# Designing a minibinder for a non-specific lipid-transfer protein

The target is a non-specific lipid-transfer protein from Acalypheae, or possibly one domain of it.

Target sequence: MRHLAGLLTILMLILGSAAGDPLPPCTVIVNQLNPCVPFLTRNVATPSQTCCGGVRYLANYSSSKGDRISICQCIEGSQSMFPLIDFSLISNLPASCSVPITLPKITPTFDCSTV

Starting binder: SRRLRIMMELYGMLERNYERVQEELAAKRAELAANPGGSNAAALAKSISEDEAYLKAMIPFFDKMEEMMEEEMRAQS

A model of the two together, with the target as the first chain:
């Protein structure tokens, strides 16, 4: 009993440590791409250094399928709130920023469960 | 409405970011003006240009968001 309780406690600490930081609210997630607006509105050909910093922030959550789905849904759900944005350009950001993640080509009907 | 509250929260976060970029741009311009031949001048000039593009792109973006928030308020009255 005492050995099992100690092992369970250690396992819970390990699982908690491995879970990483909780995903922030959607407004915070979407705001990470705010510096990318000149690129996403086609006003500049390449994303700024600050824009790429936002992409790297999102990359910290890329290992969890649940987090990838949640980020996708936040971006997809924001389409009607962000006028002038070409959401199809979001998928170009990782390569343009040399960040080794994939972001979806957001369309009105994109299925976030596939990320 | 939930949509309007989310739009207003996001708008406020974007305004704070816009103001921060204005402050940083002013500091970068002052730094470049103080040492235009410095080893960091090319990087500063690039960063200044990026900040200017950001501030310019955000003006019509804010204008459109204000219109959308006004429409949302009317739809709920």
């Amino acid at each position: 009993m005492r050995h099992l309780a100690g092992l369970l406690t250690i396992l819970m600490l390990i699982l908690g440590s491995a879970a990483g930081d909780p995903l922030p609210p959607c407004t915070v997630i979407v705001n990470q791409l705010n510096p990318c607006v000149p690129f996403l509105t086609r006003n500049v050909a390449t994303p700024s250094q600050t824009c790429c910093g936002g992409v790297r922030y999102l990359a910290n959550y890329s290992s969890s399928k649940g987090d990838r789905i949640s980020i996708c849904q936040c971006i997809e759900g924001s389409q009607s709130m962000f006028p002038l944005i070409d959401f199809s350009l979001i998928s170009n950001l990782p390569a343009s920023c040399s960040v080794p993640i994939t972001l979806p080509k957001i369309t009105p009907t994109f299925d976030c469960s596939t990320v | 409405s939930r949509r309007l509250r989310i739009m207003m929260e996001l708008y406020g976060m974007l305004e704070r970011n816009y103001e921060r970029v204005q402050e940083e741009l002013a500091a970068k311009r002052a730094e470049l003006a103080a040492n235009p031949g410095g080893s960091n001048a090319a990087a500063l000039a690039k960063s200044i240009s990026e900040d200017e593009a950001y501030l310019k792109a955000m003006i019509p973006f804010f204008d459109k968001m204000e219109e959308m928030m006004e429409e949302e308020m009317r739809a709920q009255s």

Every structure here is a computer prediction, and every effect on binding comes from scoring the modelled interface rather than from measurement.

## Contacts along both binder helices

Problem 1. What happens on changing glutamate 50 to proline in the binder's second helix?

Solution. Predicted binding is weaker, so the starting design remains the parent sequence, the best design so far on which each step builds. Glu50 rests against target Ser48 and hydrogen-bonds to the backbone of target Gln49. Proline loses that bond and only grazes Ser48. Its ring may also strain the helix.

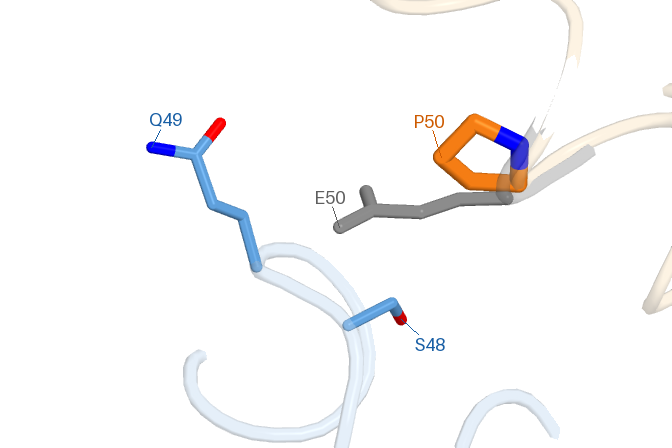
Glutamate 50 to proline, with the old side chain in gray, the new one in orange, and target Ser48 and Gln49 in blue. Each close-up shows one of several predicted models, with close polar atoms joined by dashes; the description keeps to bonds found in a majority of the models.

Problem 2. One turn along the same helix, what is the effect of tyrosine 54 to methionine?

Solution. The variant is far inferior by the score and is set aside. Tyr54 hydrogen-bonds to target Asn34 and lies against Asn34, Pro35 and Pro38. Methionine has neither the flat ring nor the hydroxyl, which probably explains the drop. The variant cannot be placed reliably on the target, so its own contacts are unknown.

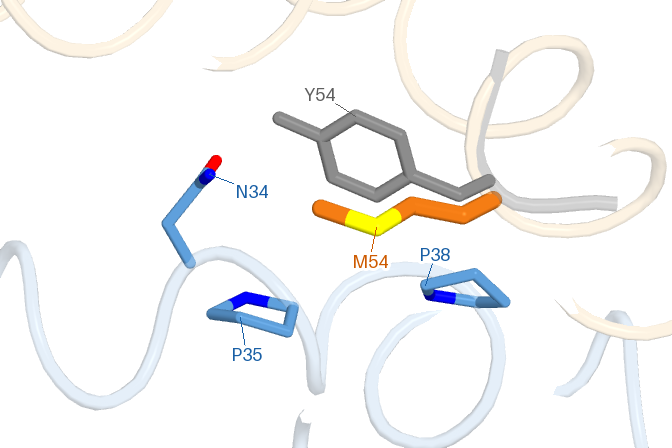
Tyrosine 54 to methionine, overlaid on the parent sequence's pose, with target Asn34, Pro35 and Pro38.

Problem 3. In the binder's first helix, how does methionine 7 to arginine fare?

Solution. Predicted binding is about the same, and Met7 stays. Arginine preserves the contact with target Met81 and adds a hydrogen bond to the backbone of target Ser80. However, binder Arg3 loses its bond to Ser80, and binder Met68 loses contact with Met81. The gain and the losses may cancel.

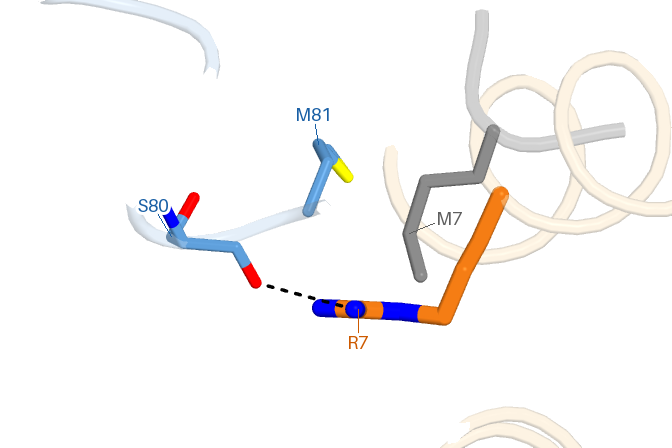
Methionine 7 to arginine beside target Ser80 and Met81.

Problem 4. What follows from alanine 53 to serine in the binder's second helix?

Solution. The score hardly moves, and the substitution is not kept. Both residues only brush target Pro38 and Val44, and the new hydroxyl finds no partner on the target. Binder Glu50 loses its hydrogen bond to target Gln49, here without an evident cost.

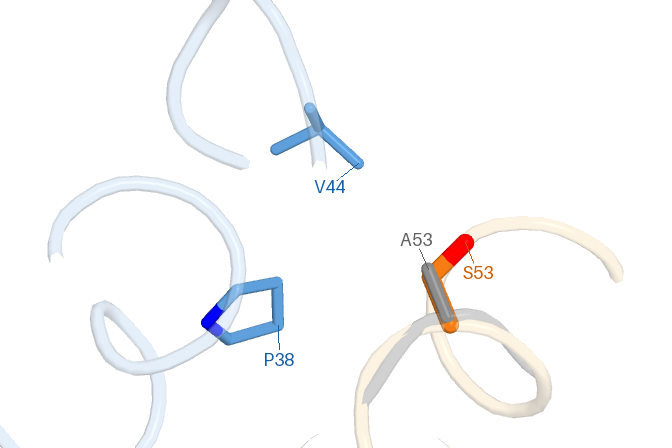
Alanine 53 to serine near target Pro38 and Val44.

Problem 5. How does the binder respond to changing glutamate 50 to alanine?

Solution. It is inferior by the score, so Glu50 remains. Like proline, alanine scarcely reaches target Ser48 and makes no bond to the Gln49 backbone. Because alanine suits helices well, the penalty at this position seems to involve the missing glutamate side chain and not just helix strain.

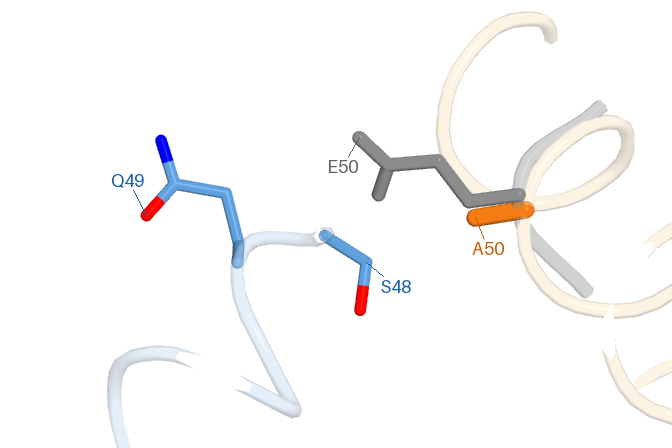
Glutamate 50 to alanine with target Ser48 and Gln49.

## Around the target's Met81 to Ile85 stretch

Problem 6. Further along the binder's second helix, what does lysine 64 to glutamate do?

Solution. Predicted binding is stronger, and this variant becomes the parent sequence. Lys64 touches target Pro83, whereas Glu64 lies against both Pro83 and Leu84 in the same loop. Elsewhere, binder Leu10 gains contact with target Thr27, and binder Met65 with target Phe82. The reversed charge forms no salt bridge to the target, so the benefit may come from a closer overall fit.

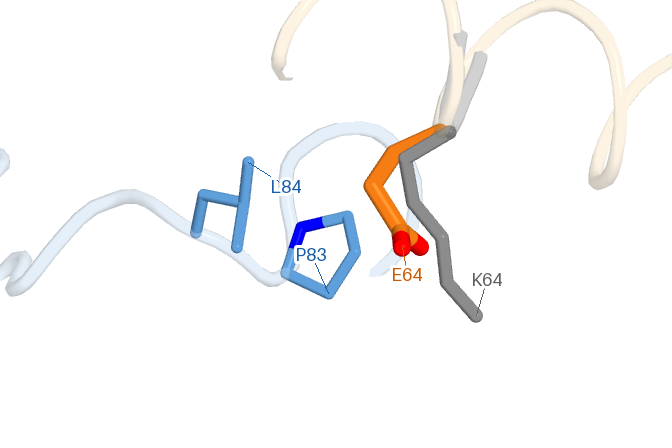
Lysine 64 to glutamate beside target Pro83 and Leu84.

Problem 7. What happens when phenylalanine 61 to leucine and glutamate 64 to glutamine are made together in that helix?

Solution. The pair is superior by the score, and both substitutions enter the parent sequence. Leu61 keeps the phenylalanine's contacts with target Val37, Leu84 and Ile85 but gives up Phe82, which binder Leu14 now touches. Gln64 meets target Pro83 and Leu84 as glutamate does, while binder Asn17 loses a hydrogen bond to target Asn34. The smaller leucine may let the hydrophobic side chains settle differently, but this step cannot assign credit to either substitution.

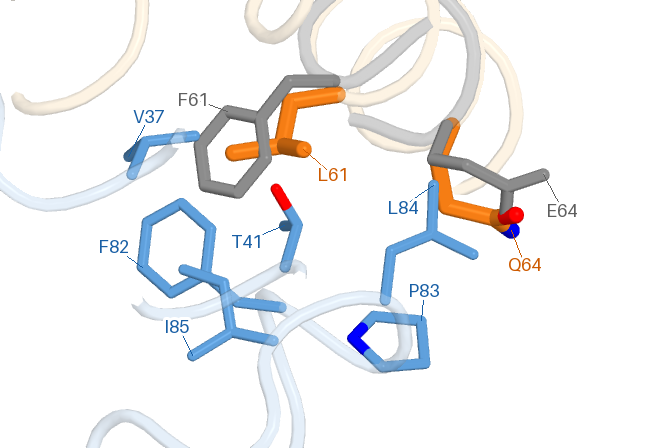
Phenylalanine 61 to leucine and glutamate 64 to glutamine among target Val37, Thr41, Phe82, Pro83, Leu84 and Ile85.

Problem 8. In the binder's first helix, what comes of isoleucine 6 to methionine?

Solution. Predicted binding is essentially unchanged, and Ile6 stays. Methionine maintains the contact with target Met81 and also reaches Thr27, while binder Leu10 picks up target Val30. Extra contacts do not necessarily improve a prediction.

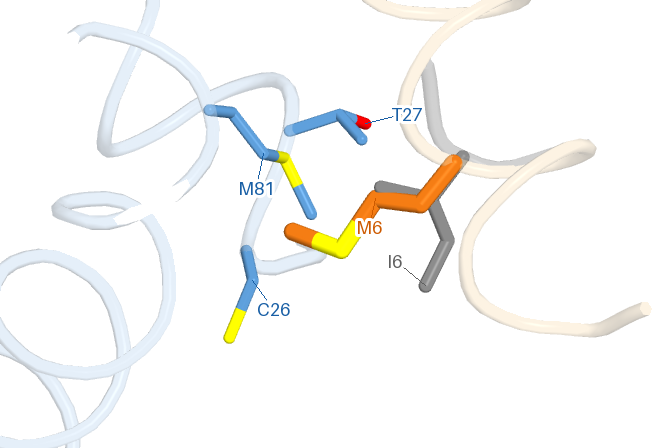
Isoleucine 6 to methionine with target Cys26, Thr27 and Met81.

## The Ser48 edge and other sites along the helices

Problem 9. How does the binder fare with glutamate 9 to phenylalanine in its first helix and glutamate 50 to aspartate in its second?

Solution. The variant is about level with the parent sequence, and neither substitution is kept. Phe9 still touches target Thr27 but cannot form the glutamate's hydrogen bond to it. The shorter Asp50 stays against target Ser48 but loses the bond to Gln49. Binder Asn17 regains its bond to target Asn34, which may offset these losses, although the separate effects are unknown.

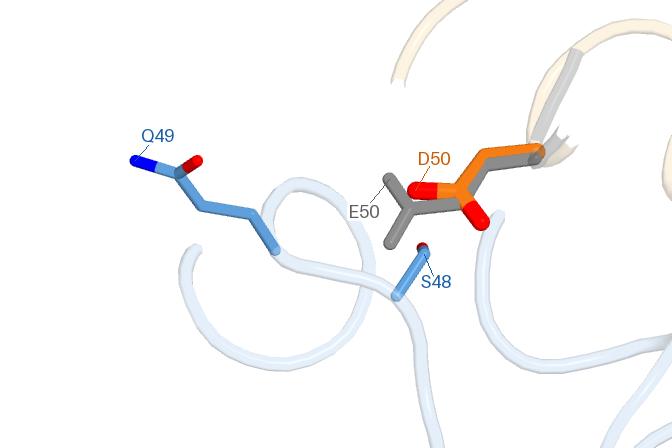
Glutamate 50 to aspartate beside target Ser48 and Gln49.

Problem 10. What results from pairing glutamate 50 to asparagine with methionine 58 to phenylalanine, both in the binder's second helix?

Solution. There is no clear change in predicted binding, and the parent sequence stands. Asn50 makes only glancing contact with target Ser48 and no bond to Gln49. Phe58 touches target Asn34 in addition to Val37, the methionine's partner. Binder Pro60 gains contact with target Leu84, while binder Leu10 loses target Thr27. A level result could conceal opposing effects.

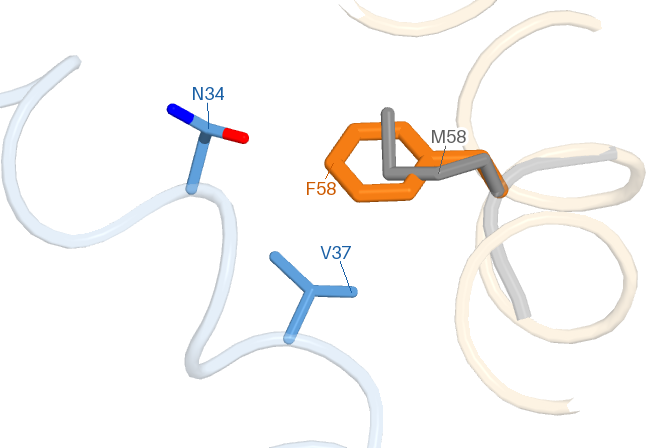
Methionine 58 to phenylalanine with target Asn34 and Val37.

Problem 11. What does glutamate 50 to asparagine do to the binder on its own?

Solution. Predicted binding is weaker, and Glu50 is retained. Asn50 rests against target Ser48, but it is shorter than glutamate, uncharged, and lacks the bond to the Gln49 backbone. This variant differs from that of step 10 only at position 58, so Phe58 appears to compensate for Asn50 there. Whether it would help alongside Glu50 is untested.

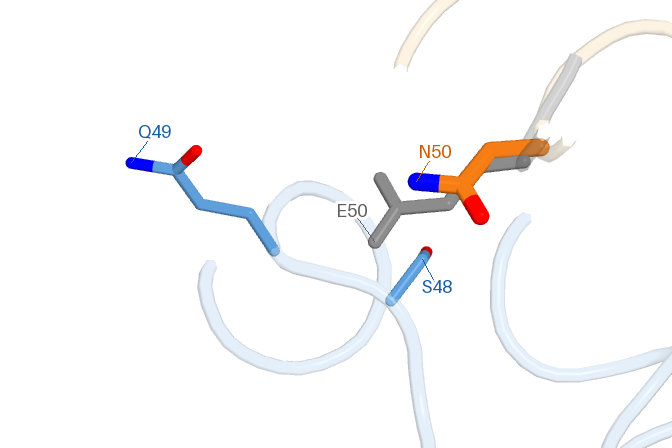
Glutamate 50 to asparagine near target Ser48 and Gln49.

Problem 12. Near the end of the binder's first helix, what is the effect of leucine 32 to lysine?

Solution. The score is much the same, and Leu32 stays. Neither side chain makes lasting contact with the target, which probably explains why exchanging a hydrophobic residue for a charged one matters so little.

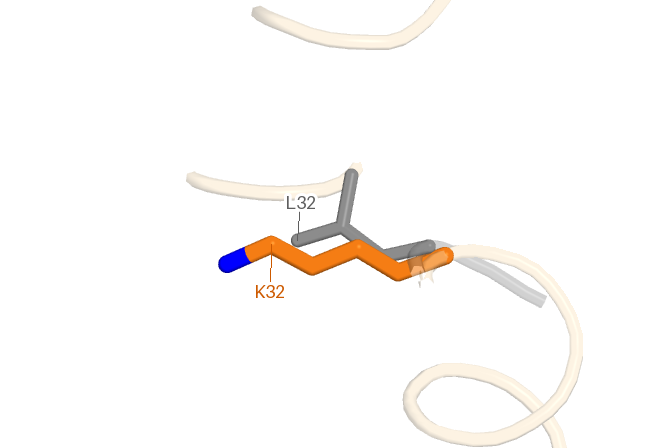
Leucine 32 to lysine, with no target residue close enough to be drawn.

## The binding face of the first helix

Problem 13. How does the binder take the substitution of methionine 7 to tyrosine?

Solution. By the score it is inferior, so Met7 remains. Tyrosine still lies against target Met81, but binder Arg3 loses its hydrogen bond to target Ser80. That bond also disappears in step 3 without a net penalty, so its loss is not a full explanation. Arginine supplies a replacement bond and tyrosine does not, and the rigid ring may also fit less easily than a flexible chain.

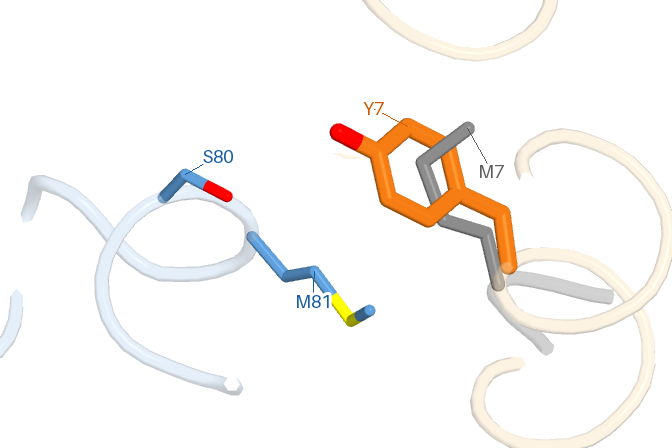
Methionine 7 to tyrosine beside target Ser80 and Met81.

Problem 14. Two turns further along the binder, what does leucine 14 to phenylalanine bring?

Solution. Predicted binding is stronger, and Phe14 joins the parent sequence. The ring keeps the leucine's contacts with target Asn34 and Phe82 and extends to Asn31. Binder Arg3 now also touches target Met81, binder Leu10 reaches target Val30, and binder Asn17 hydrogen-bonds to target Asn34. The larger aromatic side chain plausibly fills the space between the target's helix and its Phe82 loop more fully.

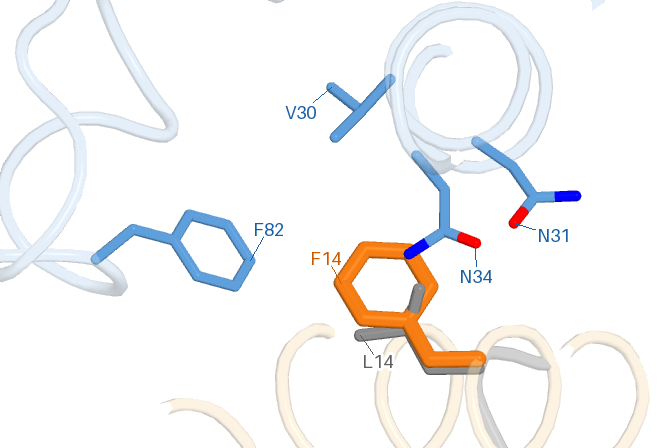
Leucine 14 to phenylalanine among target Val30, Asn31, Asn34 and Phe82.

Problem 15. At the neighboring binder position, what happens with methionine 13 to leucine?

Solution. The two designs score alike, and Met13 is kept. Leucine holds on to target Thr27 and Asn31 but no longer reaches Val28. That contact seems dispensable when a hydrophobic side chain of similar size covers the rest of the patch.

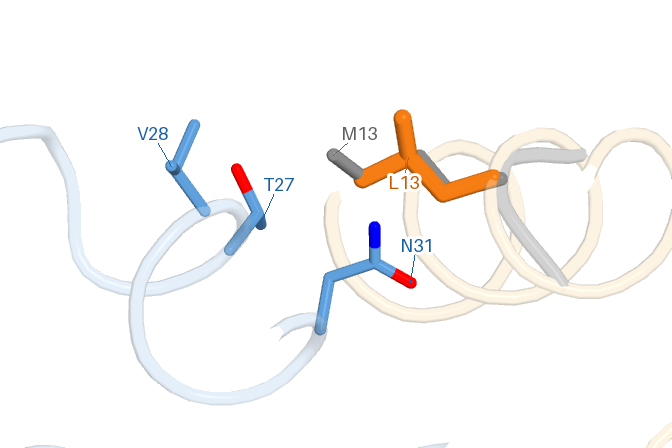
Methionine 13 to leucine with target Thr27, Val28 and Asn31.

## The hydrophobic center and its rim

Problem 16. In the binder's second helix, what follows from alanine 57 to glycine?

Solution. Predicted binding holds roughly steady, and Ala57 stays. The alanine's methyl group sits against target Pro38, whereas glycine merely skims Val37. This small contact apparently contributes little.

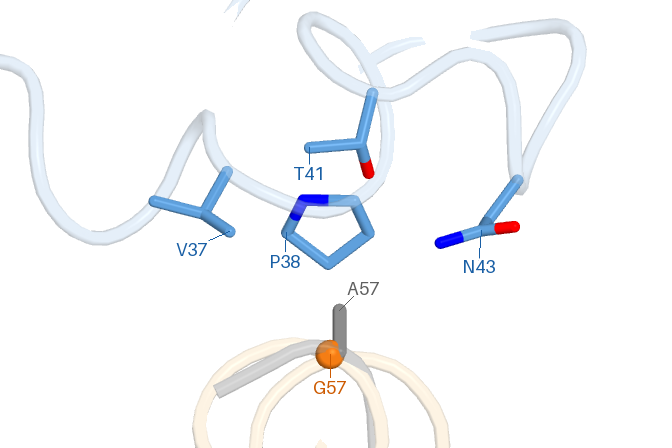
Alanine 57 to glycine near target Val37, Pro38, Thr41 and Asn43.

Problem 17. What is the effect of glutamine 64 to lysine, which restores the binder's starting residue?

Solution. The score shows no real difference, and Gln64 remains. In the current parent sequence, glutamine touches target Pro83 and Leu84 and hydrogen-bonds to the Leu84 backbone. Lysine keeps the packing without the bond, and binder Leu61 loses contact with target Val37. The disadvantage of lysine in step 6 thus seems to depend on its surroundings, which now include binder Leu61 and Phe14.

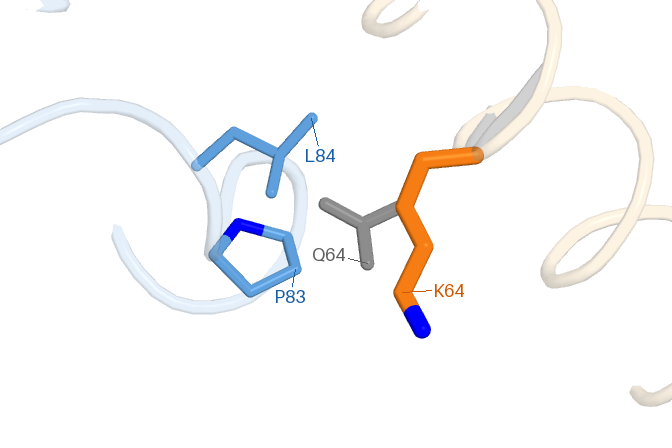
Glutamine 64 to lysine beside target Pro83 and Leu84.

Problem 18. At the same binder position, how does glutamine 64 to asparagine compare?

Solution. Predicted binding is about equal, and the substitution is not adopted. The shorter amide still meets target Pro83 but neither touches Leu84 nor bonds to its backbone. Reaching Leu84 from this position therefore appears unnecessary in this parent sequence.

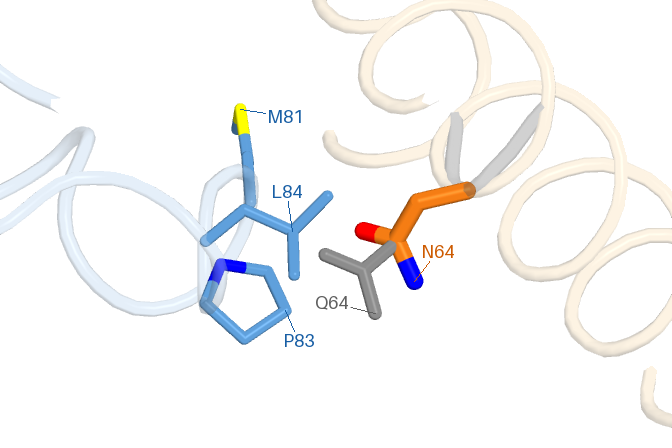
Glutamine 64 to asparagine with target Met81, Pro83 and Leu84.

Problem 19. In the binder's first helix, what does leucine 10 to alanine do?

Solution. Predicted binding is weaker, and Leu10 is retained. Leucine spans target Thr27, Val30 and Phe82, while alanine keeps no consistent contact with the target. Binder Arg3 also loses its contact with target Met81. The short side chain probably leaves a gap in the hydrophobic packing.

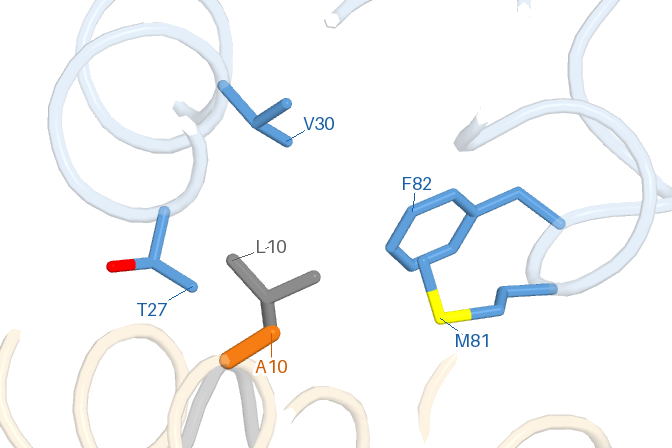
Leucine 10 to alanine among target Thr27, Val30, Met81 and Phe82.

## The whole interface

The best design is the parent sequence established in step 14, and its predicted binding is far stronger than that of the start. It carries leucine 14 to phenylalanine, phenylalanine 61 to leucine and lysine 64 to glutamine, and its interface is modelled with confidence.

Final binder: SRRLRIMMELYGMFERNYERVQEELAAKRAELAANPGGSNAAALAKSISEDEAYLKAMIPLFDQMEEMMEEEMRAQS

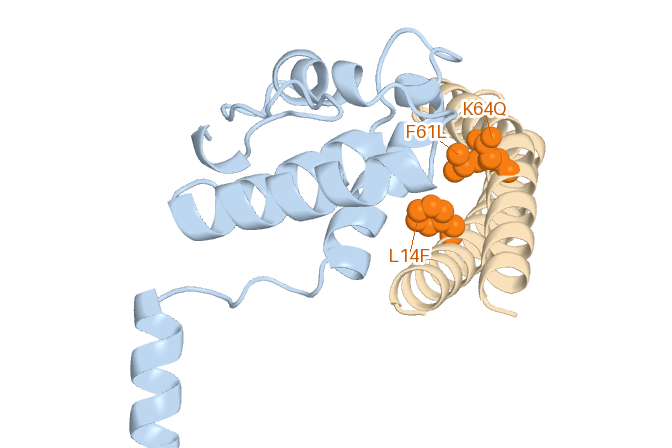
The final complex, with the target in pale blue, the binder in pale orange, and the side chains that differ from the start as orange spheres.

The predictions favor a binder that sets sizable hydrophobic side chains between the target's Thr27 to Pro38 stretch and its Phe82 loop. On the binder's first helix, leucine is preferred to alanine at position 10, and phenylalanine to leucine at 14. On the second, Tyr54 offers a ring to target Pro35 and Pro38 and a hydrogen bond to Asn34. Binder Leu61 covers target Val37 and Ile85, though its benefit is seen only together with Gln64.

At the edges, the predictions favor glutamate at binder position 50, long enough to reach the backbone of target Gln49, and a flexible methionine or arginine at position 7, against target Met81. Hydrogen bonds from binder Arg3 to target Ser80, binder Glu9 to target Thr27, and binder Asn17 to target Asn31 and Asn34 surround the packing, but none of these binder residues is substituted on its own. Binder positions 6, 13, 32, 53 and 57 tolerate the alternatives tried, and position 64 accepts lysine or asparagine in the final design.

The substitutions to avoid, according to the predictions, are proline, alanine or an uncompensated asparagine at binder position 50, tyrosine at 7, alanine at 10 and, above all, methionine in place of Tyr54.